# Tuning an antibody Fv against a DUF2267 protein

The target is a bacterial DUF2267 domain-containing protein.

Target sequence: MAMHVAAFEKTIEKSNAWIRELMQDLEWNDPQRAYRALRVVLHALRDHLPLGETAQLGAQLPMLLRGLYFEGWRPADRLAKERHEADFLLRVAEYFDNDSELETVGDLSRMVSAVFRILSRHVSRGEIADIVHLLPRELREYWA

Starting Fv, numbered sequentially along each chain: VH: EVQLVQSGPELKKPGASVKVSCKASGYTSTLHILNWVRQAPGQGLEWMGWIWVAMAKPTYADDFKGRFVFSLDTSVSTAYLQISSLKAEDTAVYYCERNHGTDNWGQGTLVTVSS VL: DIQVTQSPSSLSASVGDRVTITCITSTDDEVRVNWYQQKPGKVPKLLISGDNSLQPGVPSRFSGSGSGTDFTLTISSLQPEDVATYYCLQKYQGLSTFGQGTKVEIK

Every structure and change in binding described here was predicted, not measured.

## 1. VH L31D and VL R32Y

VH L31 packed against target L102, E103, T104 and L108, sharing a backbone hydrogen bond with E103. VL R32 touched target Y95, hydrogen-bonded to the E94 backbone and formed a salt bridge with D97.

With VH L31D and VL R32Y introduced, we saw looser predicted binding. The pose was uncertain, but placing a carboxylate among leucines or removing a salt bridge could each have been costly.

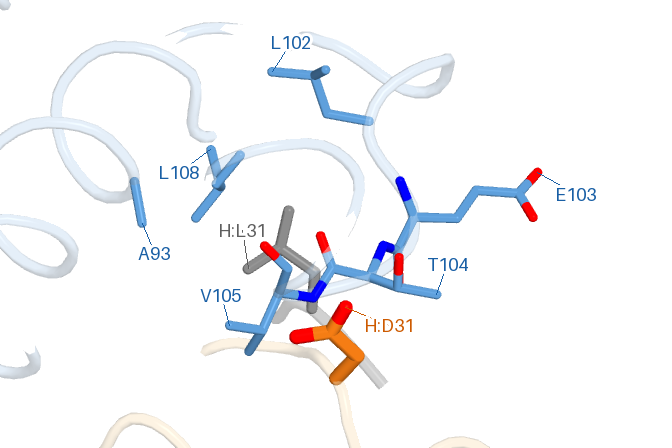
VH L31D laid onto the earlier pose near target L102, E103 and L108, with the old side chain gray, the new one orange and target residues blue. The close-ups each come from a single predicted structure, whose polar contacts are dashed; a bond that most other predictions lack is treated as absent in the text.

## 2. VH T30R

VH T30 made a backbone-to-backbone hydrogen bond with target E103.

Our model estimated that VH T30R diminished binding. Arginine might seem a natural partner for glutamate, but the original contact used no side chain, and no reliable pose emerged to explain the drop.

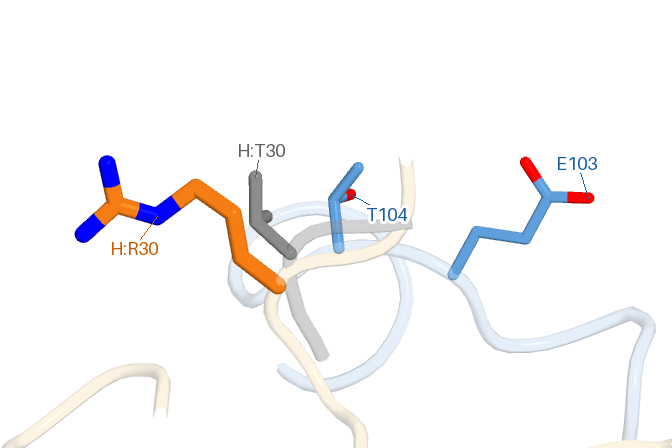
VH T30R beside target E103 and T104.

## 3. VH S29F and VH N99V

VH S29 rested on target E103 and hydrogen-bonded to its backbone, while VH N99 only grazed target D97 and N98.

Under VH S29F with N99V, the interaction was predicted to be disfavoured. Both substitutions put hydrophobic groups near polar residues, a possible mismatch, though the structure was too uncertain to blame either.

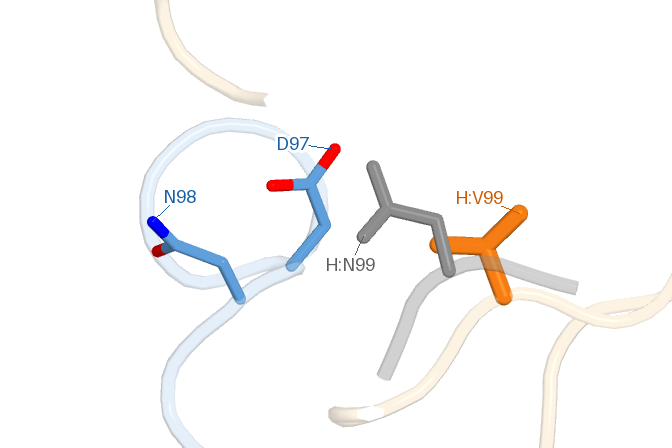
VH N99V near target D97 and N98.

## 4. VH H100K

VH H100, in CDR-H3, hydrogen-bonded to the backbone of target L102.

The prediction suggested that VH H100K might leave the binder about equally potent, so histidine stayed. Lysine can also donate hydrogen bonds, but its placement was unresolved.

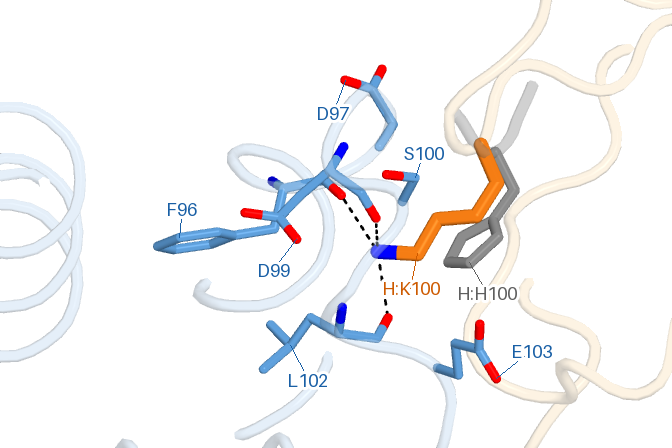
VH H100K among target D97, D99, S100 and L102.

## 5. VH L31V

VH L31 lay against target L102, E103, T104 and L108.

When VH L31V went in, modelled binding tightened, making this the best design so far. Valine kept the packing on target E103, T104 and L108, losing L102 and the backbone hydrogen bond. VL K91 gained a salt bridge with target E94, while VL R32 lost its bond to that residue's backbone and VH W52 left target V105 and L108. A shorter side chain may have let the interface settle differently.

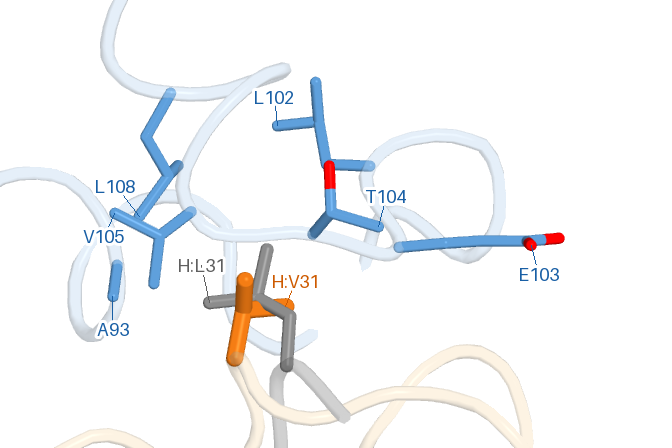
VH L31V against target E103, T104 and L108.

## 6. VH T28I and VH S29E

VH T28 brushed target E103, whose backbone was hydrogen-bonded to VH S29.

Our model estimated that VH T28I with S29E weakened binding relative to the best design so far. No trustworthy pose was available to show which substitution mattered.

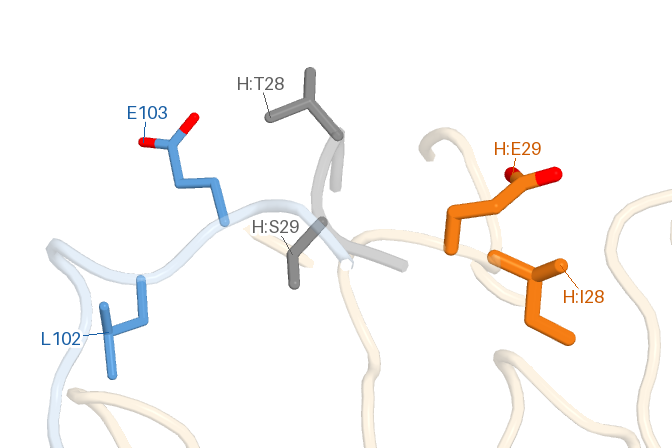
VH T28I and S29E laid onto the earlier pose beside target L102 and E103.

## 7. VH I33S and VL S49G

VH I33 made glancing contact with target E94, as did the framework residue VL S49 with target N98.

With VH I33S and VL S49G, the computed interaction was disfavoured. Trimming both side chains may have removed useful support, although the binding geometry remained unclear.

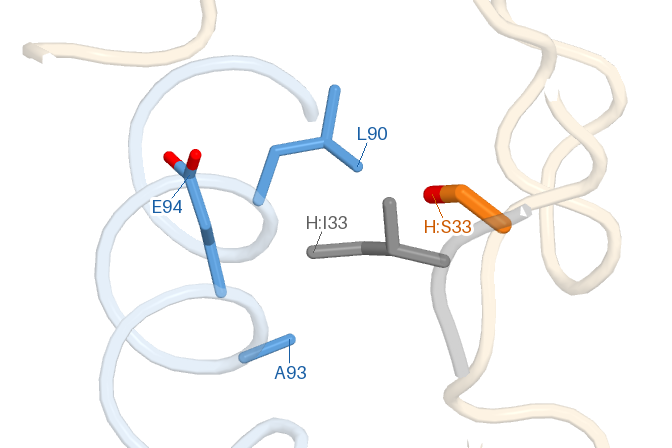
VH I33S near target L90, A93 and E94.

## 8. VH I33L

VH I33 only just reached target E94, which sits in a helix.

VH I33L was predicted to render the binder more potent and was carried forward. Leucine packed properly against target E94, although VH W50 lost contact with target L90. Leucine branches farther from the backbone than isoleucine, which probably placed its bulk closer to the helix.

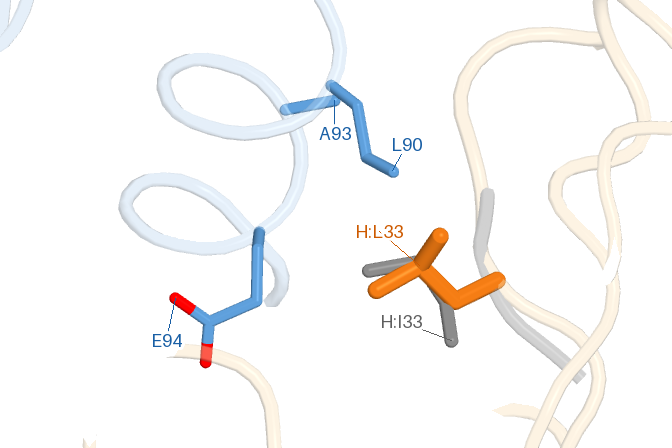
VH I33L facing target L90, A93 and E94.

## 9. VH V31A

VH V31 packed against target E103, T104 and L108.

On introducing VH V31A, we saw steady predicted binding, and valine stayed. Alanine lost target L108 but kept E103 and T104 and restored the backbone hydrogen bond with E103. These changes may have balanced out, suggesting that this position had little need for bulk.

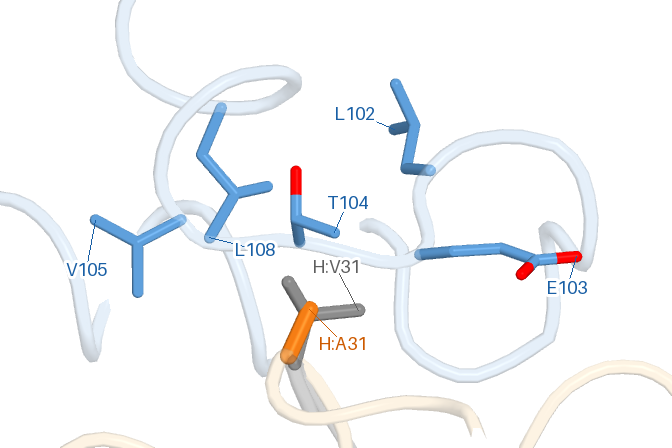
VH V31A near target E103, T104 and L108.

## 10. VH W52F and VL G94L

VH W52 covered target A86, L89, L90, A93 and L108. VL G94 had no consistent contact.

Our model estimated that VH W52F with VL G94L boosted binding, giving a new best design so far. Phenylalanine retained target L89, L90 and A93, and the new leucine reached L90 and E94. VH L33 and W50 also closed onto target L90, and VH V31 reached target V105. Fuller burial of L90 plausibly helped, but neither substitution can take sole credit.

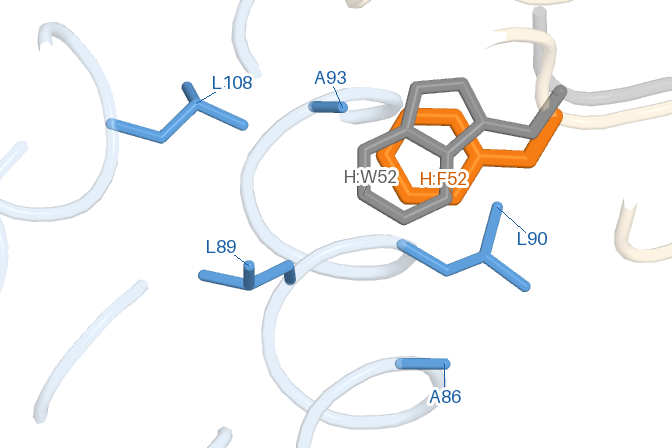
VH W52F over target L89, L90 and A93.

## 11. VH S29E

VH S29 still leaned on target E103 and bonded to its backbone.

Under VH S29E alone, the interaction was predicted to be essentially unaffected, so serine remained. Glutamate kept the packing without the hydrogen bond, and VH V31 lost target V105. That bond thus appeared dispensable. This casts suspicion on VH T28I in design 6, although the background had since changed.

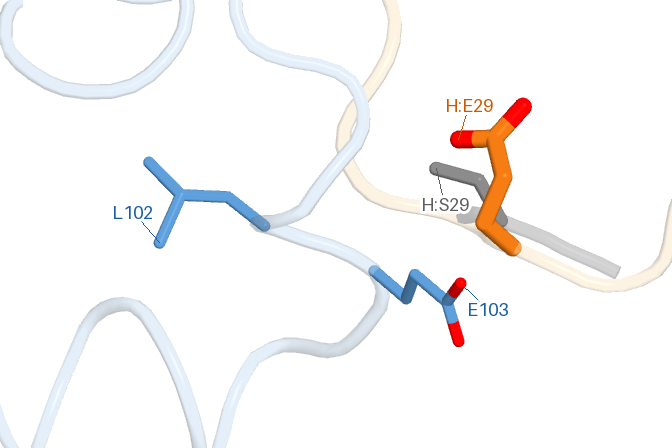
VH S29E beside target L102 and E103.

## 12. VH F52N and VL D29Y

VH F52 sat on target L89, L90 and A93, and VL D29 touched target G72.

Modelling suggested that VH F52N with VL D29Y might render the binder far less potent. The tyrosine packed against target H43, E71 and G72, hydrogen-bonding to H43 and the E71 backbone. Asparagine, however, kept only target L90, while VH V31 lost target E103 and VL L94 lost target E94. The gains at the edge probably could not repay uncovering the hydrophobic patch, though the substitutions were not tested separately.

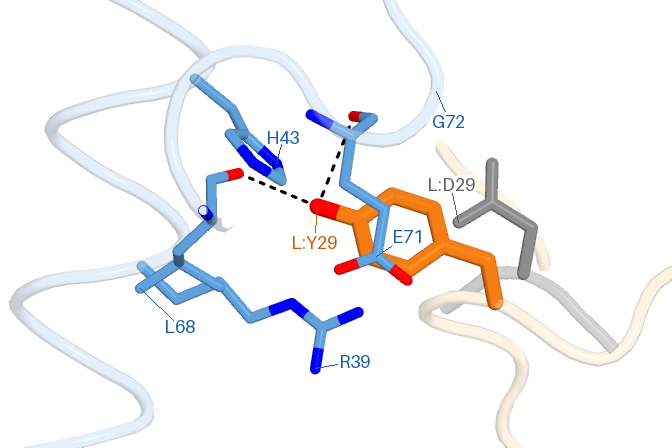
VL D29Y near target H43, E71 and G72, with the old binder laid onto the new pose.

## 13. VH K57Y and VL Q93E

VH K57 packed on target A86 and L90 and formed a salt bridge with D87. VL Q93 skimmed target R74 and D77.

With VH K57Y and VL Q93E introduced, predicted binding tightened, and both were kept. Tyrosine gave up the salt bridge but spread across target R83, A86, D87 and L90, while the glutamate merely brushed G72. VL R32 gained packing on target Y95, and VL L94 on target R91. A broad ring may be worth more here than an ion pair, but the glutamate could also have contributed.

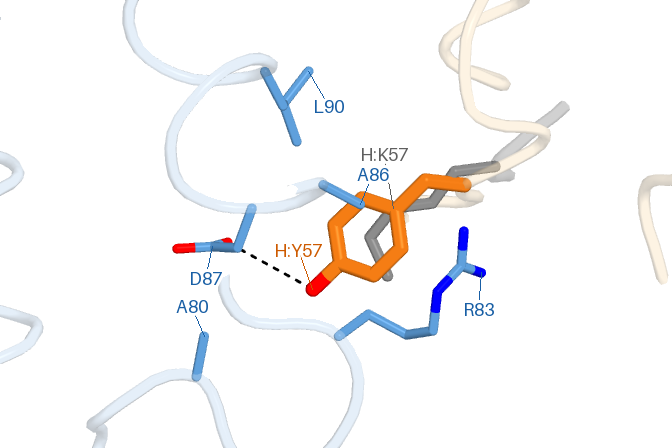
VH K57Y along target R83, A86, D87 and L90.

## 14. VH L34M and VH N99I

VH L34 had no lasting target contact, and VH N99 lightly touched target D97 and N98.

Our model estimated that VH L34M with N99I did not appreciably change binding, and neither was kept. Methionine stayed out of the interface and isoleucine packed on target D97. New hydrogen bonds joined the backbones of VH G101 and target D97, and linked VL D51 to target N98. These contacts leave the lack of improvement unexplained.

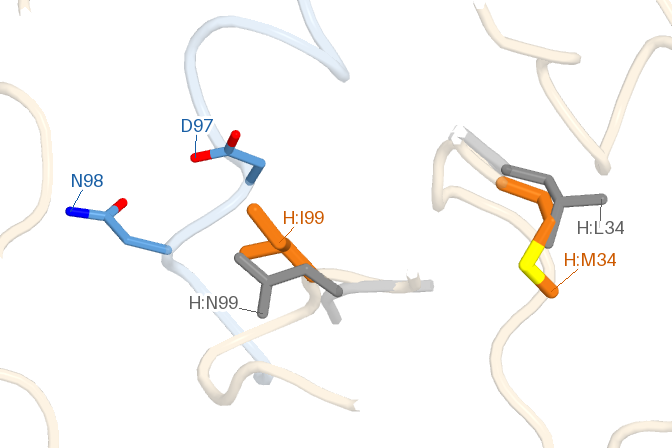
VH L34M and N99I, with target D97 and N98.

## 15. VH A54K

VH A54, in CDR-H2, sat just within reach of target V105.

Under VH A54K, the interaction was predicted to be strongly disfavoured. Lysine packed on target V105 and VH H100 gained a backbone hydrogen bond with target D97, but VH S29 and V31 both lost target E103. The long, charged side chain may have wedged the neighbouring CDR-H1 away from the target loop.

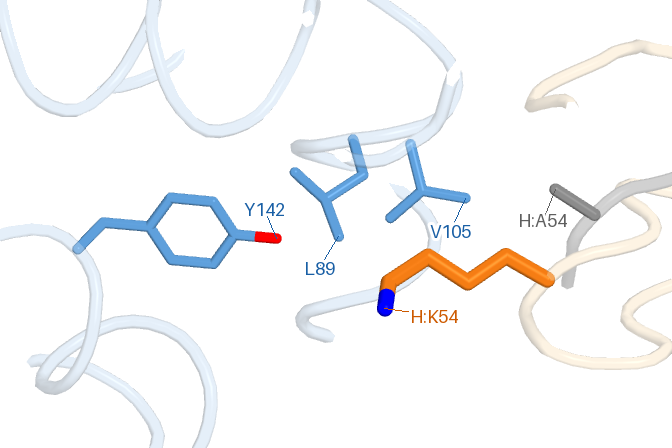
VH A54K near target L89, V105 and Y142.

## 16. VL Y92H

VL Y92 hydrogen-bonded to target R74.

VL Y92H was expected to leave the binder about as potent as the best design so far, and was not adopted. Histidine made no stable contact, and VL R32 slipped off target Y95. The bond to R74 apparently contributed little.

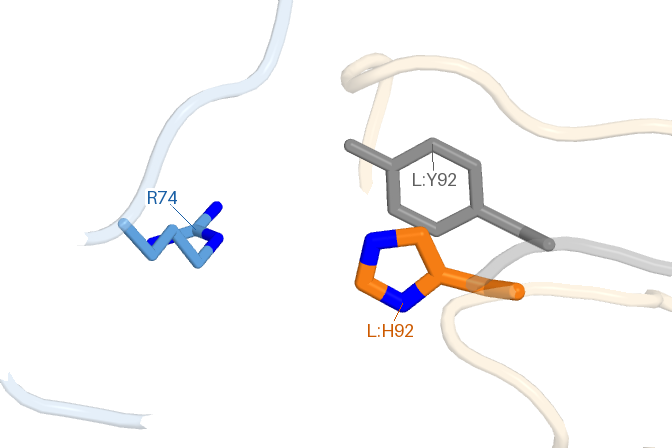
VL Y92H beside target R74.

## What this target wants

Design 13 was the overall best, combining VH L31V, I33L, W52F and K57Y with VL Q93E and G94L. It was predicted to bind far better than the starting Fv, with a confidently modelled interface.

Final sequence: VH: EVQLVQSGPELKKPGASVKVSCKASGYTSTVHLLNWVRQAPGQGLEWMGWIFVAMAYPTYADDFKGRFVFSLDTSVSTAYLQISSLKAEDTAVYYCERNHGTDNWGQGTLVTVSS VL: DIQVTQSPSSLSASVGDRVTITCITSTDDEVRVNWYQQKPGKVPKLLISGDNSLQPGVPSRFSGSGSGTDFTLTISSLQPEDVATYYCLQKYELLSTFGQGTKVEIK

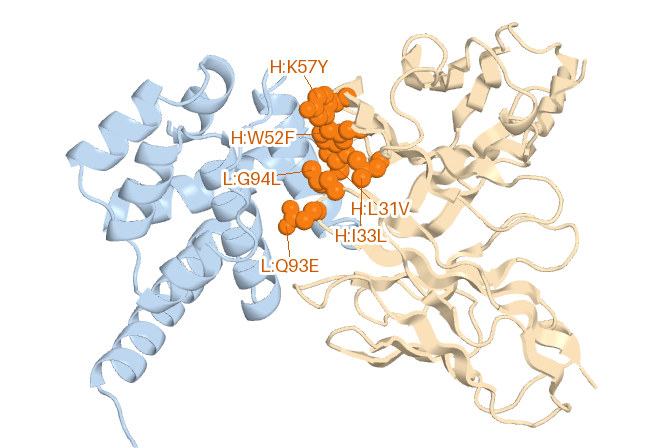
The final complex, with the target pale blue, the binder pale orange and side chains that differ from the start as orange spheres.

The predictions favour hydrophobic cover for the target helix around L90: aromatic rings at VH 50, 52 and 57, and leucines at VH 33 and VL 94. Against the target's E103–T104 loop, they favour a small nonpolar residue at VH 31, with VH T30 left in place. Positive side chains at VL 32 and 91 complemented target E94 and D97, though neither was tested alone. VH 29, VH 100 and VL 92 each tolerated a polar replacement without gain.

The predictions argue against arginine at VH 30 and especially lysine at VH 54. They also caution against small polar residues at VH 31, 33 or 52, although those were only tried alongside other substitutions.